The target was a bacterial holo-[acyl-carrier-protein] synthase.

Target sequence: MIKGIGIDIVRIARMEQAIARWGTPFLTRIFHPEEIAYSQRQARPGQHFSARFAAKEALLKSLQTGIGSGIAWREIVVRTAPNGAPRLDLQGKARCIAEARGVRQIYLSLSHDQDYAIAQVILEGENR

Starting nanobody, numbered sequentially along the chain: QVQLQESGGGLVQAGGSLRLSCAASRSISSRYETNWYRQPPGMQRELVATIFSGDLTMYADSVKGRFTISRDRARNTVYLQMNSLKPEDTGVYYCNAESFYLSPGDELYYWGQGTQVTVSS

The predicted pose of the binder on its target:
């Protein structure tokens, strides 16, 4: 059973501007250390930060909730599976909310071009 | 469409305090960051403080420890508490909202009309 769907699109230039304006304090509040390390290794870090931010927002939309529910941005973590595919790992309050809704599987797809990064999240759970 | 309305400016002596308000005509806190800019007399507009949708706050070095940005989501209002004011804090203070996202029917940014702050010696 599909328990939710979320999609979001992020302007890469705006993310790059925010990083340039505010630096490490901004990055560490939004992103998990693993996400920062991964993104900074890439040729265009702003694209990867934007994709991860989009993934966090898409996850929140799929749960029909937001940061105001007590979820920290860093609790919604984009990780890379052994086959290279991105996946979401939920921690803390984000995990609790997903479990309470009966979510068993989370599917993530990321894409970007020169100007935008997009993320789609599908939540799957049991039919009960 | 969003309208932003600043208030709370005025004349104050050095060392004094003011609280500026930026009231939005509808809720924007989930999709927009809210910024305070100031334009000193004869100078370019400069960023002072930001509050992001997740209530993360950031400040320019010139105001850290003296200014605090905060939000009342129920009133769709963002505040700038300005303490230990100095003559160099004088200027027109503008509220601005910007978005990381594109949403149908919304602008990428909105500006208020500004409120004058004057700090006398």
């Amino acid at each position: 059973m599909i328990k939710g769907i979320g999609i979001d699109i992020v302007r890469i230039a705006r993310m790059e501007q925010a990083i340039a304006r505010w630096g490490t304090p901004f990055l560490t509040r939004i992103f998990h250390p693993e996400e920062i390390a991964y993104s900074q290794r890439q040729a265009r870090p702003g694209q990867h930060f934007s994709a991860r931010f989009a993934a966090k927002e898409a996850l929140l939309k799929s749960l029909q909730t937001g940061i105001g529910s007590g979820i920290a941005w860093r609790e919604i973590v984009v990780r890379t599976a052994p086959n290279g595919a991105p996946r979401l790992d939920l921690q803390g309050k984000a995990r609790c909310i997903a479990e309470a809704r009966g979510v068993r599987q989370i599917y993530l797809s990321l894409s970007h071009d020169q100007d935008y990064a997009i993320a789609q999240v599908i939540l799957e759970g049991e039919n009960r | 469409q969003v309208q932003l309305q600043e208030s709370g400016g005025g004349l104050v002596q050095a060392g004094g305090s003011l609280r500026l308000s930026c009231a939005a005509s509808r809720s924007i806190s989930s999709r927009y960051e809210t910024n305070w800019y100031r334009q000193p007399p004869g100078m370019q507009r400069e960023l002072v403080a930001t509050i992001f949708s997740g209530d993360l706050t950031m400040y320019a070095d010139s105001v850290k420890g003296r200014f605090t940005i905060s939000r009342d989501r129920a009133r769709n209002t963002v505040y700038l508490q300005m303490n230990s004011l100095k003559p160099e804090d004088t200027g027109v203070y503008y509220c601005n909202a910007e978005s990381f996202y594109l949403s149908p029917g919304d602008e990428l940014y909105y500006w208020g009309q500004g409120t004058q702050v004057t700090v006398s010696s």

None of these binders was made or assayed, so every structure and binding effect described here is a prediction.

The first round made the mutation Phe100Met in the binder's CDR3, and it was predicted to be neutral. Phe100 had lain against the target's Arg14, Met15, Ala18, Phe26 and Phe53. The slimmer, flexible methionine gave up Ala18 and Phe26, reached Val10, and kept the backbone hydrogen bond to the target's Arg11. The exchange appeared roughly even, and the starting design remained the incumbent.

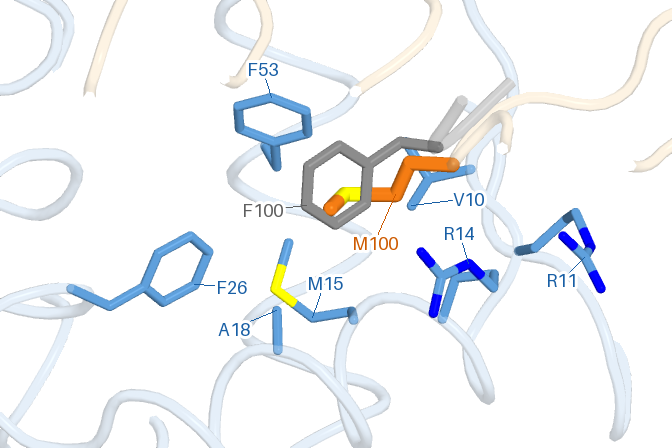
Phe100Met among target residues including Val10, Met15, Phe26 and Phe53, with the old side chain gray, the new one orange and the target blue. These views use one predicted model apiece and draw its polar contacts as dashes; the text counts only contacts that most of the models share.

The second round combined Thr50Ile and Phe52Tyr in CDR2 with Leu102Arg in CDR3. Predicted affinity fell sharply. In the incumbent, Thr50 and Phe52 rested on the target's Trp22, Phe52 also met Phe26, and Leu102 touched Tyr116. The variant could not be placed reliably on the target. A hydroxyl or a charge introduced among aromatic rings may have been costly, but no single mutation could be blamed.

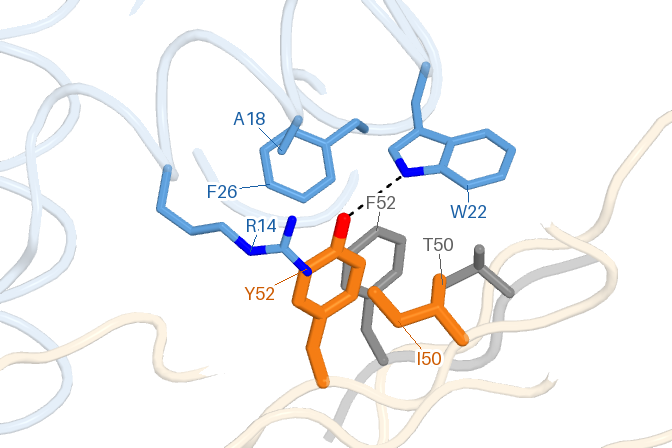
Phe52Tyr and Thr50Ile near the target's Arg14, Ala18, Trp22 and Phe26.

Phe100Leu, in the third round, scored far below the incumbent. No dependable model of the complex emerged. Leucine is hydrophobic, as are phenylalanine and methionine, so that property was evidently not enough beside the target's Met15 and Phe53. Shape may have mattered, though there were no new contacts to confirm it.

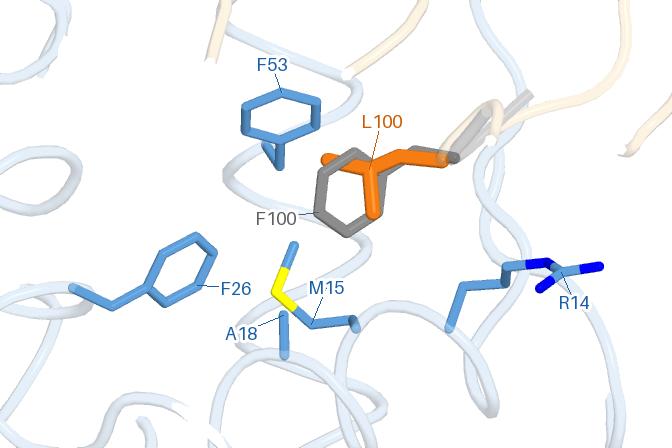
Phe100Leu beside the target's Arg14, Met15, Ala18, Phe26 and Phe53.

Round four brought together Glu33Asp in CDR1 with Phe100Met and Ser103Asp in CDR3, and predicted binding was weaker. The shorter Asp33 kept the salt bridge to the target's Arg14, while position 103 made no lasting contact before or after. Met100 now only grazed the target's Ile9, Val10 and Arg11. The binder's Arg31 lost its salt bridge to Asp8, and its Tyr101 lost both packing on Phe53 and a hydrogen bond to Glu57. Since methionine alone had been neutral, one or both aspartates probably unsettled the fit, perhaps in concert with it.

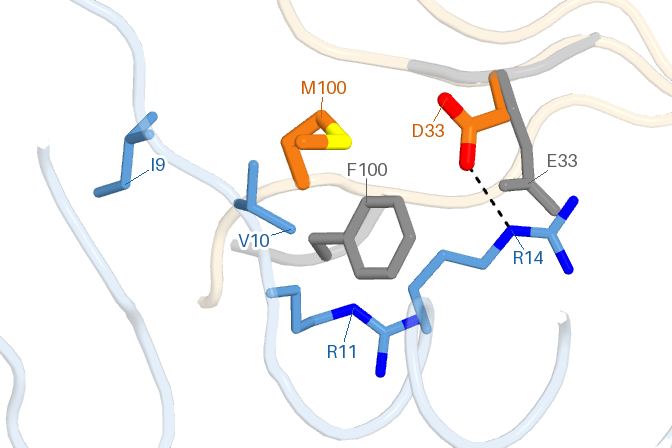
Phe100Met and Glu33Asp with the target's Ile9, Val10, Arg11 and Arg14, the old binder superimposed on the new pose.

The fifth round tested Phe100Tyr, which was predicted to be strongly deleterious. The variant found no convincing position on the target. Tyrosine differs from phenylalanine only by a hydroxyl at the tip of the ring, and the space bounded by the target's Met15, Phe26 and Phe53 may have lacked room for the longer side chain.

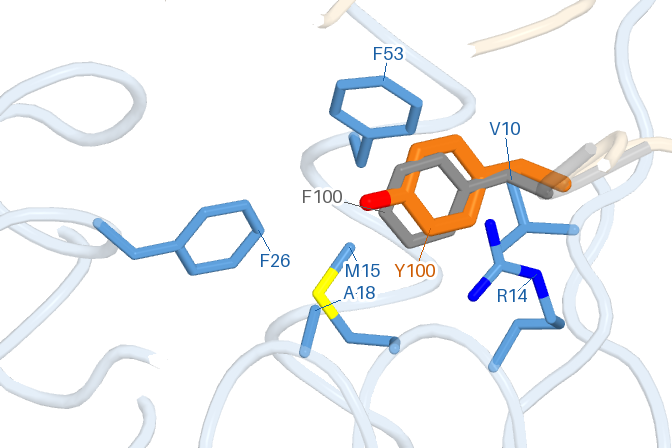
Phe100Tyr amid the target's Val10, Arg14, Met15, Ala18, Phe26 and Phe53.

With Phe100Asn in round six, predicted affinity was essentially unchanged, and the incumbent stayed. Asparagine merely brushed the target's Val10, Arg11 and Arg14, and other contacts shifted. The binder's Phe52 reached Ala18, the backbone of its Thr57 bonded to Arg29, and its Tyr101 moved from Asp8 to Ile9. The binder's Arg31 lost the salt bridge to Asp8 but also escaped the like charge of Lys61. These adjustments may have offset the lost ring, but they did not explain why asparagine was tolerated when the similarly sized leucine was not.

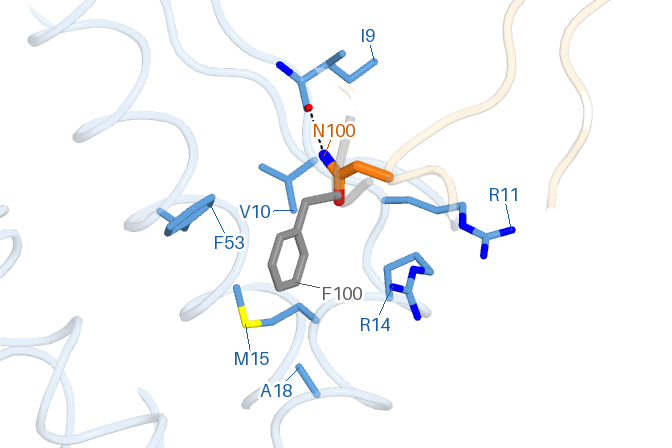
Phe100Asn with target residues including Val10, Arg11, Arg14 and Phe53.

The seventh round introduced Met58Phe in CDR2 along with Ser99Thr and Leu108Tyr in CDR3. The combination scored above the starting design and became the incumbent. Met58 had covered the target's Trp22 and Pro25, and the broader phenylalanine extended that cover to Phe26 and Arg29, a helical surface well suited to a flat ring. The backbone hydrogen bond from position 99 switched from the target's Arg11 to Arg14. Tyr108 stayed against Arg11 and added a hydrogen bond to Tyr116.

Nearby, the binder's Thr50 gained a hydrogen bond to Trp22, and its Phe52 reached Ile30 and Phe53. In exchange, its Phe100 left Phe26, and its Tyr101 let go of Phe53 and the hydrogen bond to Glu57. Fuller packing by CDR2 plausibly outweighed these losses, although the three mutations could not be credited separately.

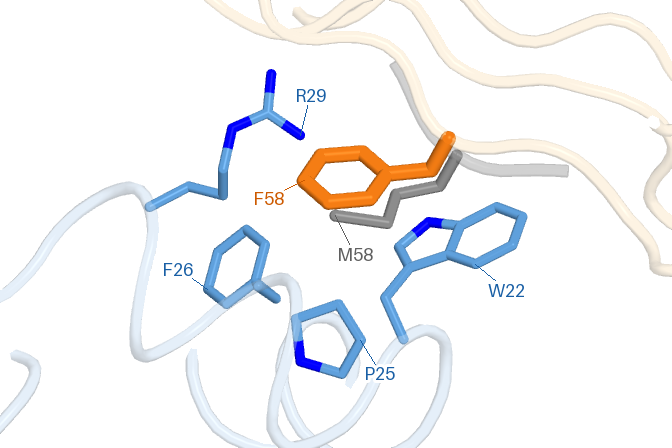
Met58Phe against the target's Trp22, Pro25, Phe26 and Arg29.

Round eight changed CDR2 with Ser53Tyr. It was predicted to be neutral and was not kept. The serine's backbone had hydrogen-bonded to the target's Trp73, whereas the tyrosine packed against Trp73 and the target's Phe53. The added aromatic contact seemingly only repaid the lost bond.

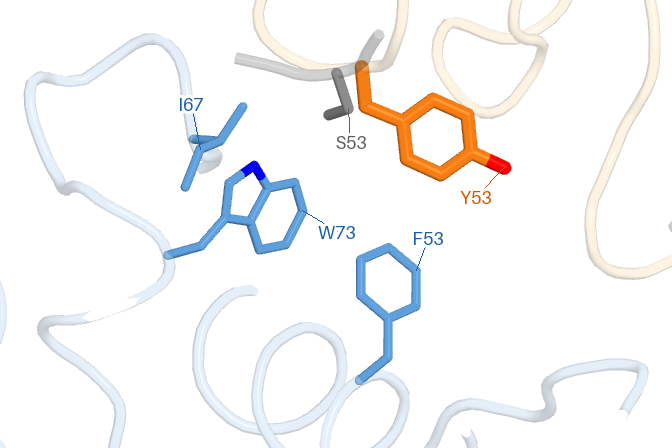
Ser53Tyr next to the target's Phe53, Ile67 and Trp73.

In the ninth round, Leu102Tyr in CDR3 raised predicted affinity and gave a new incumbent. By this stage Leu102 had no persistent contact with the target. Tyrosine lay against the target's Ile9 and Tyr116, and its backbone hydrogen-bonded to that of Ile9, as one strand pairs with another. The binder's Tyr101 ceded Ile9 and recovered Phe53 and its hydrogen bond to Glu57, while the backbone of Thr99 bonded to Arg11. The new ring appeared to seat the whole loop along the target's strand.

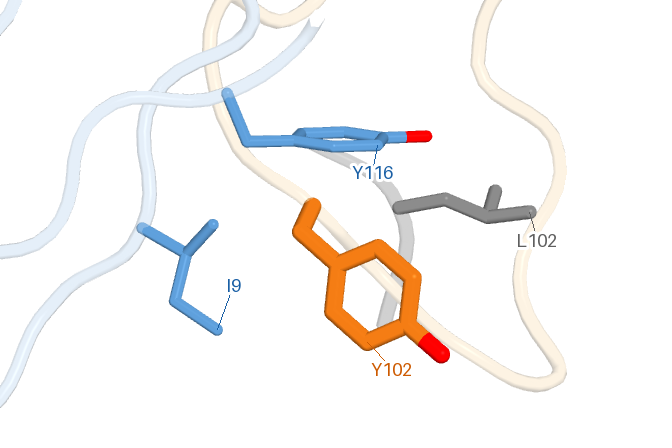
Leu102Tyr alongside the target's Ile9 and Tyr116.

Gly54Ser, the CDR2 mutation of round ten, was predicted to be deleterious. Serine pressed on the target's Ile67, which glycine had scarcely reached, and the binder's Tyr108 regained a hydrogen bond to Tyr116 that had lapsed. However, the binder's Phe52 came away from Ile30 and Phe53, and its Ser53 lost the backbone bond to Trp73. Glycine permits close approach and unusual backbone angles, so even a small side chain may have displaced the loop.

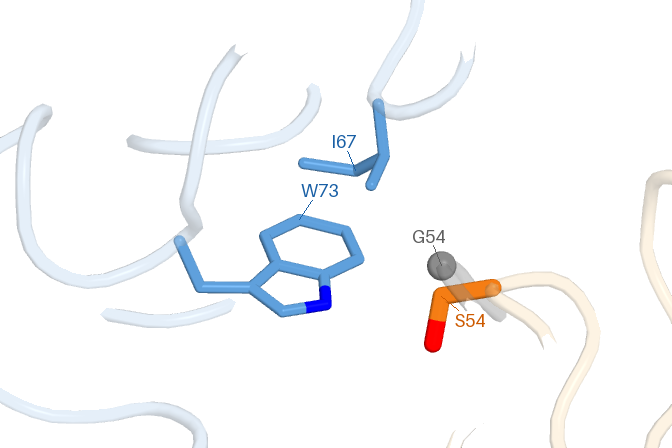
Gly54Ser near the target's Ile67 and Trp73.

The eleventh round altered CDR2 with Phe52Tyr, Leu56Arg and Phe58Leu, and predicted binding was much weaker. No trustworthy pose was obtained. In the incumbent, Phe52 sat among the target's Phe26, Ile30 and Phe53, Leu56 leaned on Arg29, and Phe58 spanned the surface from Trp22 to Arg29. A buried hydroxyl, a positive charge beside Arg29 or the loss of a ring could each have contributed.

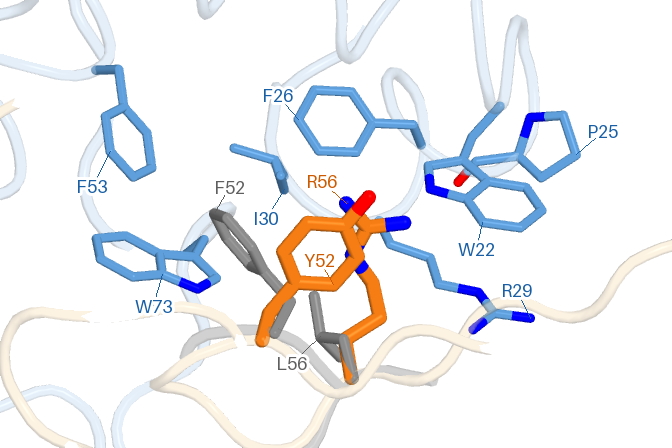
Phe52Tyr and Leu56Arg near the target's Phe26, Arg29, Ile30 and Phe53, the variant superimposed on the earlier design's pose.

Round twelve returned to Phe100Met. This time the mutation was predicted to be beneficial, and it was carried forward. As in the first round, methionine traded the target's Ala18 and Phe26 for Val10, while keeping Arg14, Met15, Phe53 and the backbone bond to Arg11. These contacts therefore did not explain the different outcome. Possibly the ring was easier to spare once the binder's Phe58 also covered Phe26 and its Tyr102 steadied the loop.

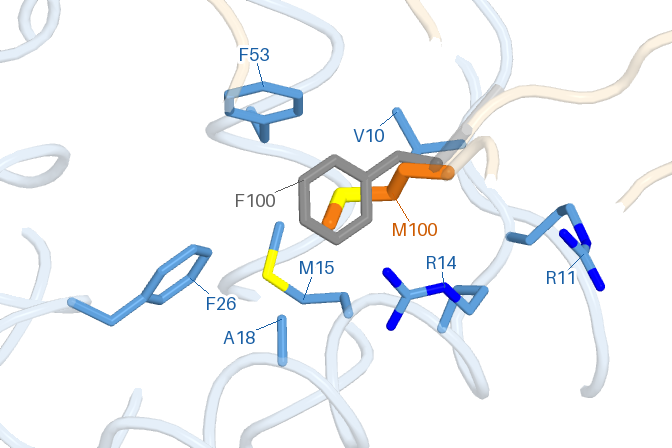
Phe100Met surrounded by target residues including Val10, Arg14, Met15 and Phe53.

Phe58Asn followed in round thirteen, and predicted affinity dropped steeply. The model no longer settled on a credible complex. A short, polar amide presumably could not replace the ring's broad contact with the target's Trp22, Pro25, Phe26 and Arg29, a reading consistent with both methionine and phenylalanine having served there.

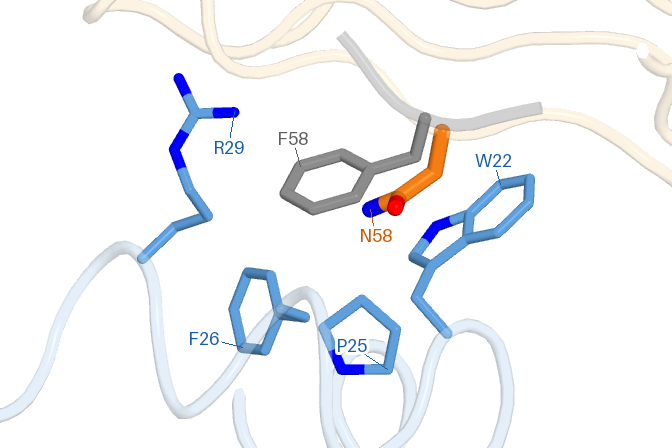
Phe58Asn facing the target's Trp22, Pro25, Phe26 and Arg29.

The fourteenth round joined Leu56Ala and Thr57Leu in CDR2 to Tyr102Gln in CDR3. This variant scored far below the incumbent. Leu56 had rested on the target's Arg29 and Trp73, Thr57 had only skimmed Arg29, and Tyr102 had lain on Ile9 and Tyr116. Removing nonpolar surface from both loops was a likely cause, but without a reliable pose or separate variants the cost could not be apportioned.

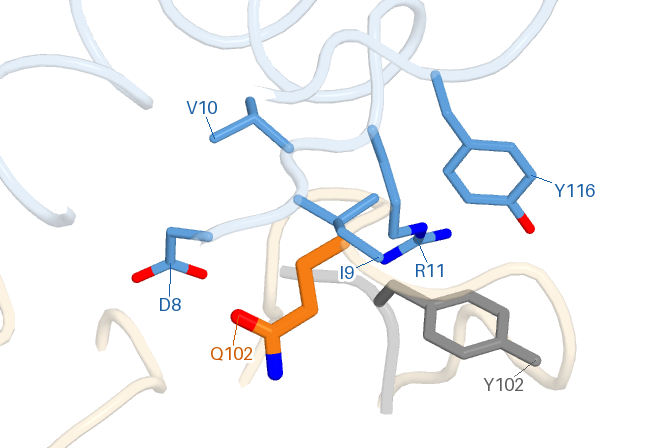
Tyr102Gln by the target's Ile9, Tyr116 and neighboring strand residues, the variant superimposed on the earlier design's pose.

Round fifteen combined Phe52Tyr and Gly54Ser in CDR2 with Tyr101Asn in CDR3, and the set was predicted to be severely deleterious. Its placement on the target was uncertain. Tyr101 had packed on the target's Asp8, Val10, Phe53 and Glu57 and hydrogen-bonded to Glu57, a reach that asparagine was unlikely to match. Gly54Ser had already lowered predicted affinity alone, and Phe52Tyr again put a hydroxyl in nonpolar surroundings, so all three may have played a part.

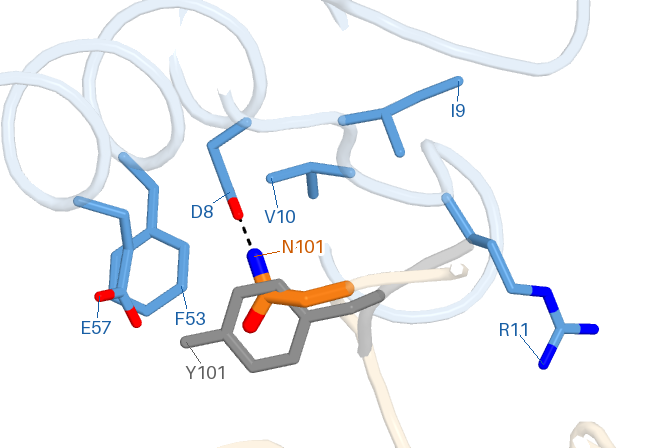
Tyr101Asn with target residues including Asp8, Val10, Phe53 and Glu57.

The best design was the incumbent from round twelve, which carried Met58Phe, Ser99Thr, Phe100Met, Leu102Tyr and Leu108Tyr. Its interface was modelled with confidence, and its predicted binding was far stronger than that of the start.

Its sequence was: QVQLQESGGGLVQAGGSLRLSCAASRSISSRYETNWYRQPPGMQRELVATIFSGDLTFYADSVKGRFTISRDRARNTVYLQMNSLKPEDTGVYYCNAETMYYSPGDEYYYWGQGTQVTVSS

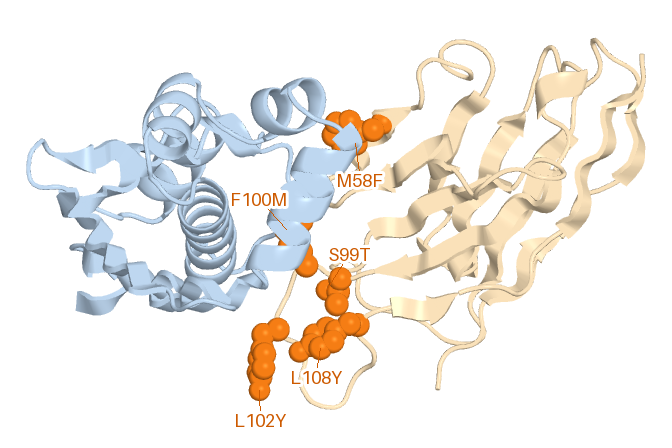
The whole final complex, with the target pale blue, the binder pale orange and the side chains that differ from the start as orange spheres.

Against this target, the predictions favored nonpolar cover of the helical surface from CDR2: phenylalanine at binder position 58 over Trp22, Pro25 and Phe26, phenylalanine at 52 against Phe26, Ile30 and Phe53, and leucine at 56 on Arg29 and Trp73, with glycine retained at 54. In CDR3 they favored backbone pairing with the target's Ile9 and Arg11, a flexible methionine at 100 once the other mutations were in place, and tyrosines at 101 and 102 to reach Glu57 and Tyr116. Tyr108 lay on the target's Arg11, while the binder's Glu33 and Glu98 answered the charges of Arg14 and Arg21, and its Arg31 those of Asp8 and Glu57.

The predictions disfavored leucine or tyrosine at binder position 100, asparagine at 58 and serine at 54. Tyrosine at 52, arginine or alanine at 56 and polar replacements for the rings at 101 and 102 were also suspect, though each was tried only in combination with other mutations.